The target is a STAS domain-containing protein from an uncultured Jatrophihabitans species, and the binder is a nanobody. Residues are numbered sequentially along each chain as shown.

Target sequence: MDLDIIEDADVDDRAVLLISGSVDLDSRDKLLAAGRESLGRDDVDGLILDLAGVSFVDSTGIGAFVELSRDAEDRDATFSIRNPSPRVQRLVELVGLADAWTASTDS

Starting nanobody, the first incumbent: QVQLVESGGGLVRTGGSLRLSCAASGSDSYYMVFKWYRQAPGLQREWIATIINPRYKTYASSVEGRFTGSRENEETVYLYLNNLEPEDTAVYYCEVIDLLEEEEYWGQGTQVTVSS

This is the structural model for those sequences.
């Protein structure tokens, strides 16, 4: 349904977006626009999506994460997610996309 | 519960083409992610394609450029196999991941045989 996106302070020259709500067809374009704007900043080397407030992700939402990871690669920047709920973490693992995105120190 | 039916396998000569299909039923397809795998005799099952939605599809390097996936409707995906070689001989499997139920389902597989 509604997706809220708030910019947080950069971490190690990576832009941080705090995401809350659902990542789906209705919110996809809002997420992509915010992520692309962050990656467009001259002073960033990557993008972090903080998913602590995300309760739901469908196939369109996962596709949006993949699009942003490609946008980051095109700029030689990194893409990662942090603080996924256990449910979101399982979904990312089930589709086989956890490796590069959630290989951080979360355990 | 999701039920999967793969079809479209068969015998084809080197350089030939086949279209595989995977039909899923029993769940809302809006939440389904489709993947294709294959397993040649004596080898481990190999991932070959992931179809997240009509807009986003990925392929293993071993098949990229020759195989193309499509999701023409919400319950069915296709895998077009072009320029087949004998090393493409395998049982091809469809996997569906239901994001709503957090479950994965597998079909029984369809045999593809590529003759010289």
């Amino acid at each position: 349904m509604d997706l809220d996106i708030i910019e947080d302070a950069d971490v190690d020259d990576r832009a941080v977006l705090l995401i809350s709500g659902s990542v789906d067809l209705d919110s996809r374009d809002k997420l992509l626009a915010a992520g692309r704007e962050s990656l467009g900043r001259d002073d960033v080397d990557g993008l972090i999506l903080d998913l602590a407030g995300v309760s739901f992700v469908d196939s369109t939402g996962i596709g949006a994460f993949v699009e942003l990871s490609r946008d980051a690669e095109d700029r030689d920047a990194t893409f990662s997610i942090r603080n996924p709920s256990p449910r979101v973490q399982r979904l990312v693992e089930l589709v086989g996309l956890a490796d590069a995105w959630t290989a951080s120190t979360d355990s | 519960q999701v039920q999967l039916v793969e079809s479209g396998g068969g015998l084809v000569r080197t350089g030939g083409s086949l279209r595989l299909s995977c039909a899923a039923s029993g769940s809302d397809s809006y939440y389904m992610v489709f993947k294709w795998y294959r397993q040649a005799p004596g080898l481990q099952r190999e991932w070959i394609a992931t179809i997240i939605n009509p807009r986003y599809k990925t392929y293993a390097s071993s098949v990229e450029g020759r195989f193309t996936g499509s999701r023409e409707n919400e319950e069915t995906v296709y895998l077009y196999l072009n320029n087949l070689e004998p090393e493409d001989t395998a049982v091809y499997y469809c996997e569906v991941i239901d994001l709503l139920e957090e479950e994965e389902y597998w079909g029984q597989g369809t045999q593809v045989t590529v003759s010289s």

No laboratory measurements stand behind what follows: the structures and the effects on binding are all computed predictions.

## Round 1: Y30K

Q: Would ordering Y30K, in CDR1, give me a better binder than the incumbent?

A: No, an equivalent binder is predicted, so Y30 stays. The tyrosine side chain hydrogen-bonds to the target's D58 and packs against it, while the binder's backbone at this position hydrogen-bonds to S59. K30 gives up the side chain's contacts with D58 but keeps the backbone link to S59. That surviving link may be why so little changes.

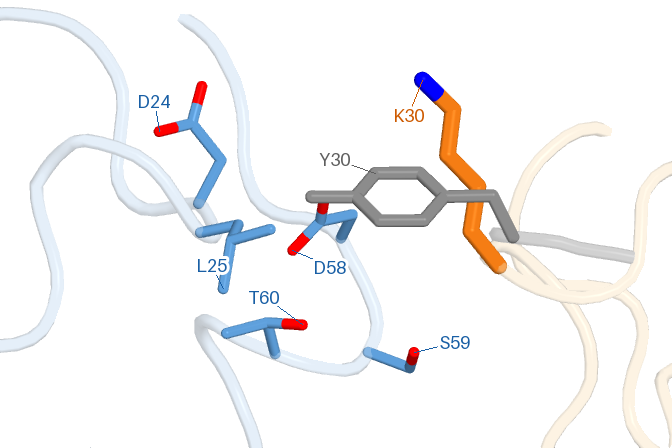
Y30K in close-up, with the old side chain in gray, the new one in orange and target residues including D58 and S59 in blue. In every panel, a dashed line is a polar contact in that particular model; the text goes by what most predictions agree on, which may be fewer bonds.

## Round 2: Y31D + I97V + E102V

Q: Does changing Y31 in CDR1 to aspartate, and I97 and E102 in CDR3 to valine, make the binder–target association less stable?

A: No, the modelled association becomes more stable, and the triple mutant is the new incumbent. Y31 packs on F56 and D58; D31 instead hydrogen-bonds to S59, though it sits near the like-charged D58. V97 keeps I97's contact with L94 but drops V95. E102 forms salt bridges with R87 and R90, whereas V102 simply packs on them and on L91. One plausible gain is an uncharged side chain against L91, but the three mutations came together and none can be credited alone.

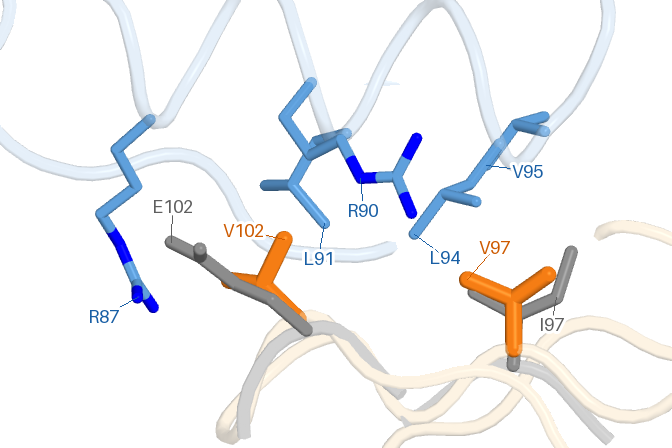
E102V and I97V beside target residues R87, R90, L91, L94 and V95.

## Round 3: L100V

Q: Suppose the incumbent acquires L100V, in CDR3. Which direction would binding move?

A: Probably nowhere; predicted binding stays flat, and L100 is kept. Before and after, the only contact here is a hydrogen bond from the binder's backbone to R87. Since the side chain makes no listed contact, trimming it plausibly costs little.

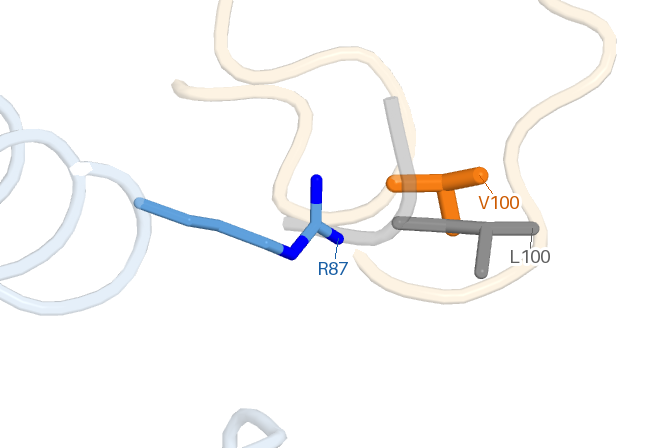
L100V beside target residue R87.

## Round 4: V97I + V102P

Q: How would binding to the target shift if the binder took on V97I and V102P, both in CDR3?

A: It would probably not shift, so the incumbent stands. I97 packs on L94 just as V97 does. P102 keeps V102's contact with L91 but loses those with R87 and R90. Elsewhere, the binder's R55 loses its salt bridge with E67. Both replacements are still nonpolar, which may be why the prediction holds level.

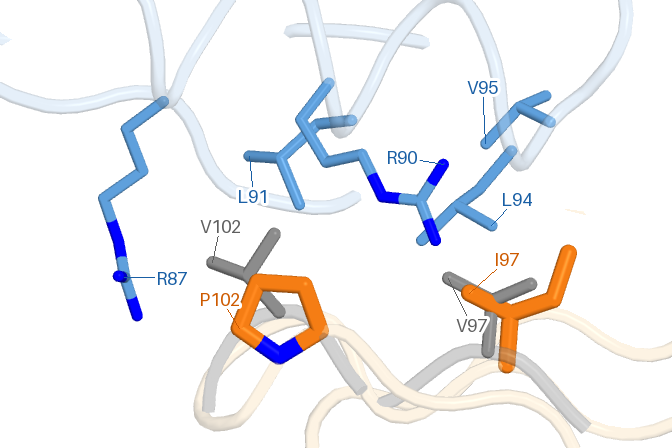
V102P and V97I beside target residues R87, R90, L91, L94 and V95.

## Round 5: I52L

Q: Would ordering I52L, in CDR2, give me a better binder than I have now?

A: No, an equivalent one, by prediction; I52 remains. I52 packs on I62 and V95, and L52 holds on to I62 only. D31's packing on S59 and R55's salt bridge with E67 also disappear from the model. Leucine is as greasy as isoleucine and about the same size, a likely reason the swap is tolerated.

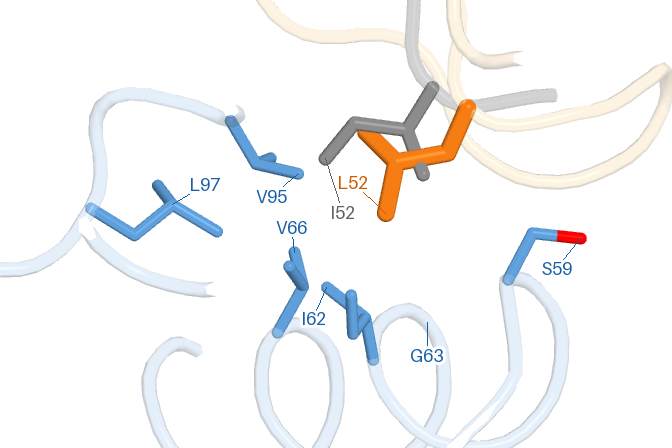
I52L among target residues including S59, I62, V66 and V95.

## Round 6: R55N + L99D

Q: Does pairing R55N in CDR2 with L99D in CDR3 make the association less stable?

A: Yes, the association is predicted to become less stable, and the incumbent is unchanged. R55 has a salt bridge with E67, and N55 makes no lasting contact. L99 packs on D58, S59 and L91; D99 gains hydrogen bonds to S59 but brings a negative charge close to D58. A polar side chain where a greasy one met L91 is a plausible culprit, though the pair was not separated.

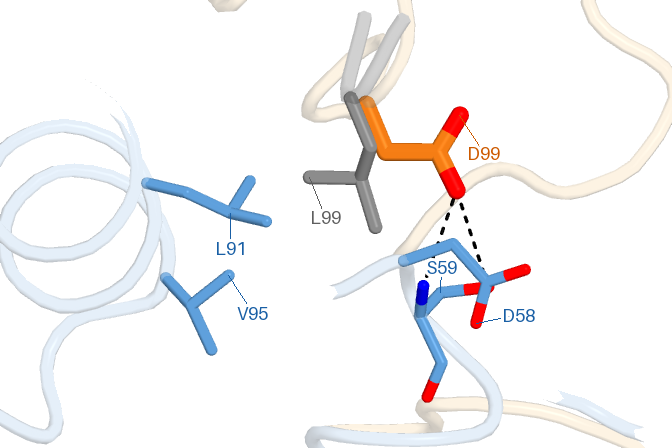
L99D beside target residues D58, S59, L91 and V95.

## Round 7: Y56Q

Q: In a hypothetical where the incumbent acquires Y56Q, in CDR2, which way would binding go?

A: Probably nowhere; the prediction is flat, and Y56 stays. Y56 packs on G63, V66 and E67 and hydrogen-bonds to E67. Q56 keeps that hydrogen bond and adds one to the backbone of G63, but it no longer packs on V66 or E67. The new polar contact may offset the lost packing.

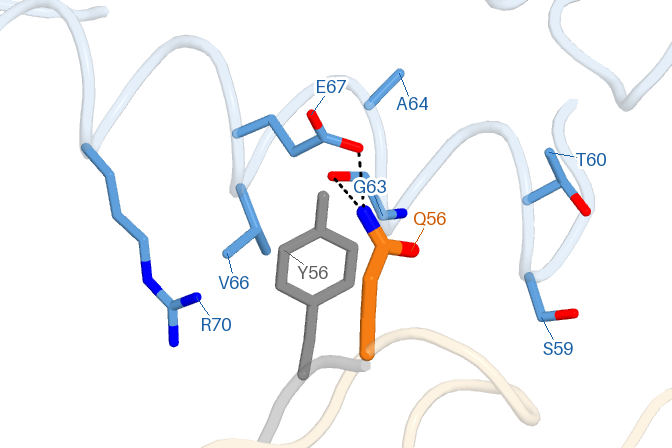
Y56Q among target residues including G63, V66, E67 and R70.

## Round 8: Y56L

Q: How would binding shift if the same position took on Y56L instead?

A: It would probably not shift, and the incumbent carries on. L56 keeps the packing on G63 and V66 but gives up both contacts with E67. R55 loses its salt bridge with E67 as well. Retained greasy contact with V66 may balance what is lost at E67.

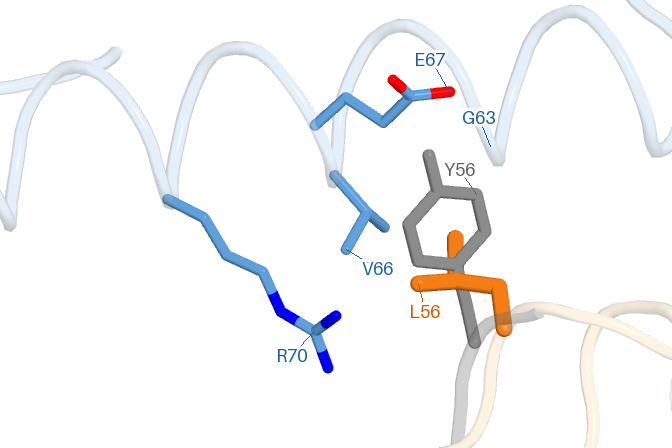
Y56L beside target residues G63, V66, E67 and R70.

## Round 9: I52Q + N53L + Y56I

Q: Would ordering these three CDR2 mutations together give me a better binder?

A: No, a much worse binder is predicted, and all three are dropped. In the incumbent, I52 packs on I62 and V95, N53 only grazes S59, and Y56 contacts G63, V66 and E67. The model cannot place the mutant reliably, so there are no new contacts to compare. The contacts therefore don't explain the result, and the blame can't be assigned to any one mutation.

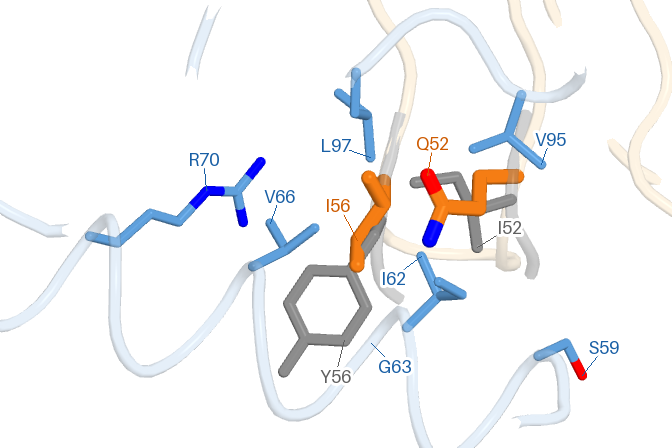
I52Q and Y56I among target residues including S59, I62, V66 and V95.

## Round 10: I52N + R55T

Q: Does the CDR2 pair I52N and R55T make the association less stable?

A: Yes, less stable, according to the prediction; the incumbent holds. N52 trades packing on I62 and V95 for a hydrogen bond to the backbone of S59. T55 loses the salt bridge with E67 and only brushes R70. Neighbouring Y56 also loses its contacts with G63 and E67. Putting a polar side chain where a greasy one met I62 and V95 probably hurts, but R55T came along with it.

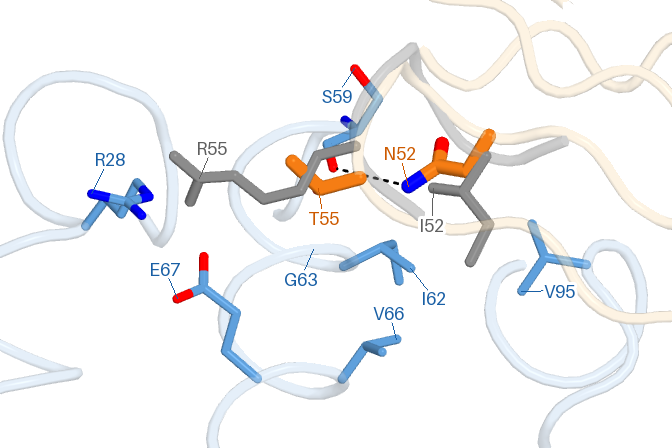
I52N and R55T among target residues including S59, I62, E67 and V95.

## Round 11: D31L + V97Y + L99N

Q: If the incumbent acquires D31L in CDR1 with V97Y and L99N in CDR3, which direction would binding move?

A: Downward, most likely, and by a large margin; nothing is carried forward. The incumbent's D31 hydrogen-bonds to S59, V97 packs on L94, and L99 packs on D58, S59 and L91. The mutant again has no dependable placement, so its contacts can't say which change does the damage.

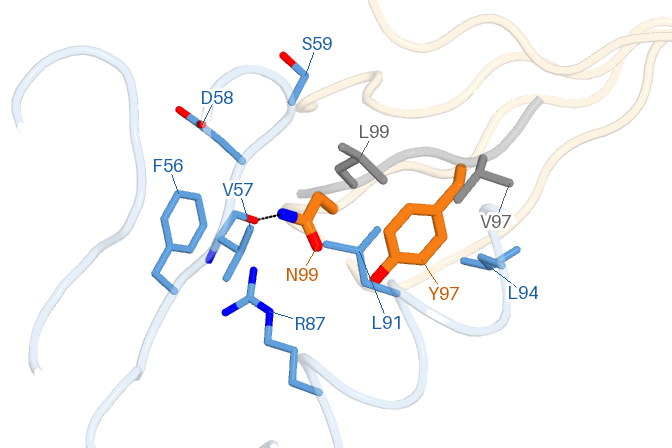
L99N and V97Y among target residues including D58, S59, L91 and L94.

## Round 12: V102D

Q: How would binding shift if the binder took on V102D, in CDR3?

A: It would likely weaken, so V102 stays. V102 packs on R87, R90 and L91. D102 forms a salt bridge with R90 but loses contact with R87 and L91. Elsewhere, K35 stops packing on V95 and I52 on I62. The charge attraction apparently doesn't repay the lost nonpolar contact, and here the mutation stands alone.

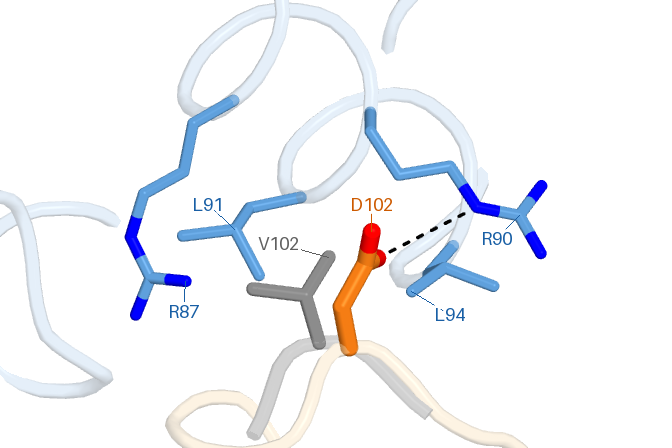
V102D beside target residues R87, R90, L91 and L94.

## Round 13: I52L + N53Q + V97I

Q: Would ordering this trio, two mutations in CDR2 and one in CDR3, give me a better binder than I have now?

A: No, an equivalent binder is predicted, and the incumbent remains. L52 keeps I62 but loses V95, Q53 packs on S59 where N53 only grazed it, and I97 adds V95 to its contact with L94. Meanwhile V33 loses V95 and R55 loses E67. The gains and losses may simply cancel.

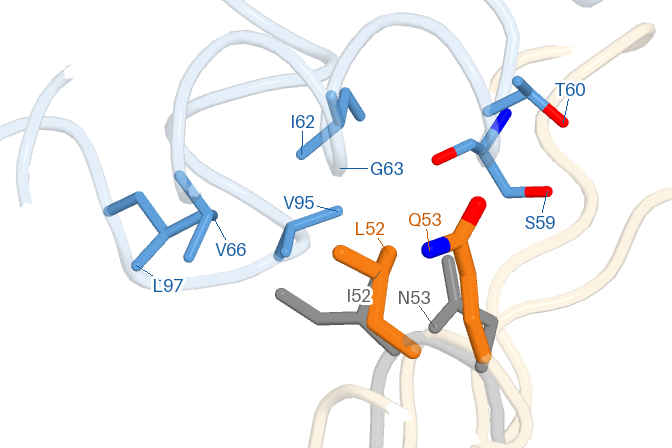
I52L and N53Q among target residues including S59, I62, V66 and V95.

## Round 14: V33I + K57I

Q: Does pairing V33I in CDR1 with K57I in CDR2 make the association less stable?

A: No, it is predicted to become more stable, and the pair joins the incumbent. V33 packs on V95 alone, while I33 also reaches S59 and I62. I57 grazes R70 much as K57 did. The larger greasy side chain at 33 is the likelier source of the gain, though the two were not tested apart.

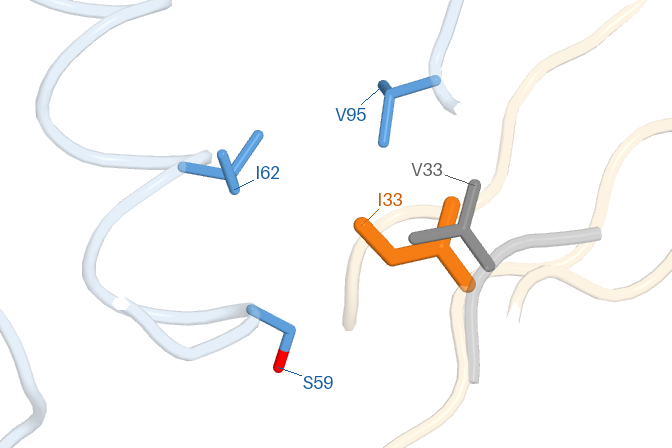
V33I beside target residues S59, I62 and V95.

## Round 15: I33V + V102T

Q: If I33 reverts to valine and V102 becomes threonine, which direction would binding move?

A: Downward, most likely, so the incumbent keeps I33 and V102. V33 gives up S59 and I62, retaining V95. T102 still packs on R87 and L91 but loses R90. Less greasy contact at 33 and a more polar side chain at 102 could each contribute; the round can't divide the loss between them.

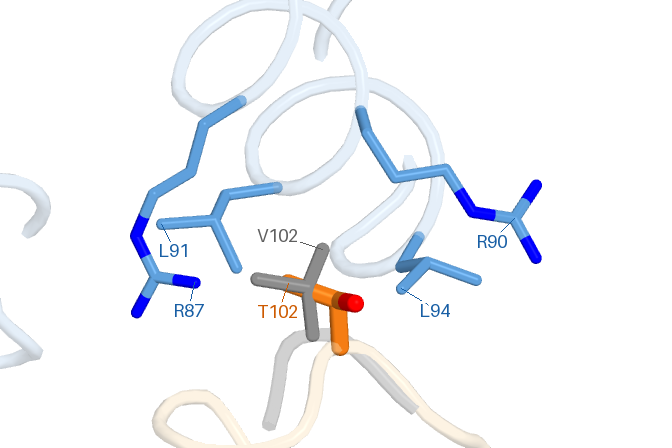
V102T beside target residues R87, R90, L91 and L94.

## Round 16: Y56V

Q: How would binding shift if the binder took on Y56V, in CDR2?

A: It would probably strengthen, and V56 enters the incumbent. By now Y56 packs on G63 and E67 and hydrogen-bonds to R28 and E67. V56 loses those hydrogen bonds but packs on G63, V66 and E67, while the binder's backbone at I57 gains a hydrogen bond to R70. The compact greasy side chain may suit V66, yet L56 also touched V66 without a gain, so the contacts explain this only in part.

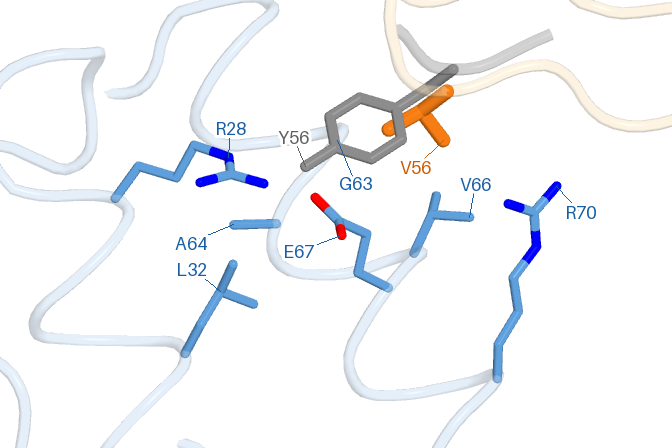
Y56V among target residues including R28, G63, V66 and E67.

## Round 17: N53T + T58I

Q: Would ordering N53T and T58I, both around CDR2, give me a better binder than the incumbent?

A: Yes, a better binder is predicted, and both mutations are carried forward. N53 hydrogen-bonds to the backbone of S59; T53 loses that and only skims S59 and T60. T58 barely meets V66 and R70, whereas I58 packs on V66 and L97. New greasy contact at 58 is the likelier benefit, but the pair was not split.

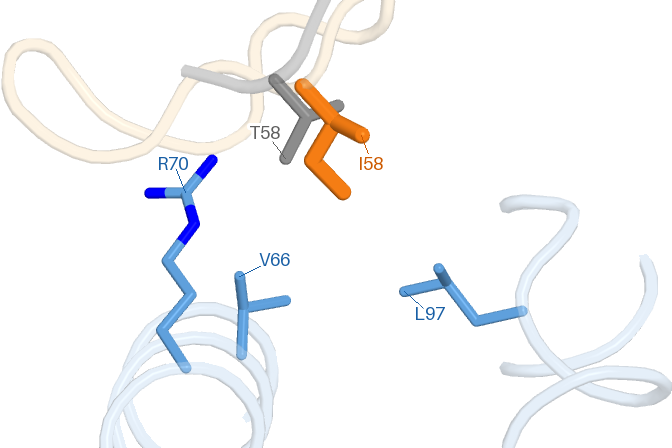
T58I beside target residues V66, R70 and L97.

## Round 18: K35G + E104W

Q: Does combining K35G in CDR1 with E104W in CDR3 make the association less stable?

A: Yes, far less stable by prediction, and the incumbent is untouched. K35's side chain hydrogen-bonds to the backbone of L94 and V95 and packs on V95. Glycine has no side chain to do any of this. W104 packs on L94, as E104 did, and the backbone hydrogen bond from L100 to R87 is lost. Losing the lysine is the likelier cause, though E104W is not cleared.

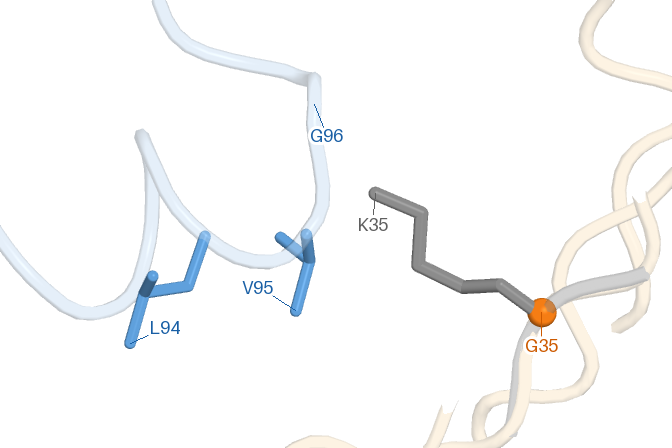
K35G beside target residues L94, V95 and G96.

## The final design

The incumbent after round 17 is the overall best, predicted to bind far better than the start. It carries Y31D, V33I, N53T, Y56V, K57I, T58I, I97V and E102V.

Final nanobody: QVQLVESGGGLVRTGGSLRLSCAASGSDSYDMIFKWYRQAPGLQREWIATIITPRVIIYASSVEGRFTGSRENEETVYLYLNNLEPEDTAVYYCEVVDLLEVEEYWGQGTQVTVSS

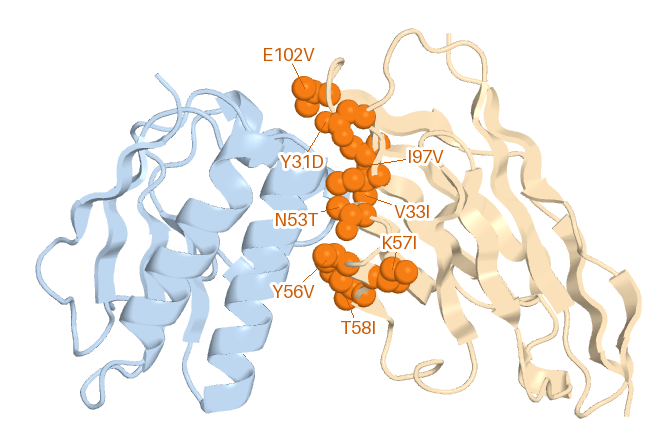
The whole final complex, with the target in pale blue, the binder in pale orange and the side chains that differ from the start as orange spheres.

## What this target wants

Q: Which positions carry the interface, and what does each need?

A: The predictions favor greasy, mostly branched side chains facing the target's I62, V66, L91, L94, V95 and L97. At 33, isoleucine looks better than valine, though both comparisons included a second mutation. At 52, isoleucine or leucine serves; asparagine and glutamine appear only in losing combinations. At 56, valine is favored on its own, while glutamine and leucine merely match tyrosine. Isoleucine at 58 arrived in a winning pair. At 97, valine and isoleucine look interchangeable.

At 102, valine is the best choice seen and proline seems tolerated. Aspartate is worse on its own, despite its salt bridge with R90, and threonine lost in a pair. Leucine at 99 is worth keeping, since both polar replacements came in losing combinations.

Q: Where does polarity belong?

A: At 35, keep lysine, whose side chain reaches the backbone of L94 and V95. At 31, aspartate can hydrogen-bond to S59, though it arrived with two other mutations. The contacts at 100 come from the binder's backbone, so leucine and valine do equally well there.

Q: What should be avoided?

A: Avoid trading greasy contact for a new charge or hydrogen bond at 52, 99 or 102, and avoid removing K35. Don't lean on the salt bridge between R55 and E67 either: it vanishes in several designs predicted to be level or better. Replacing R55 itself, however, was tried only in losing pairs, so its value remains open.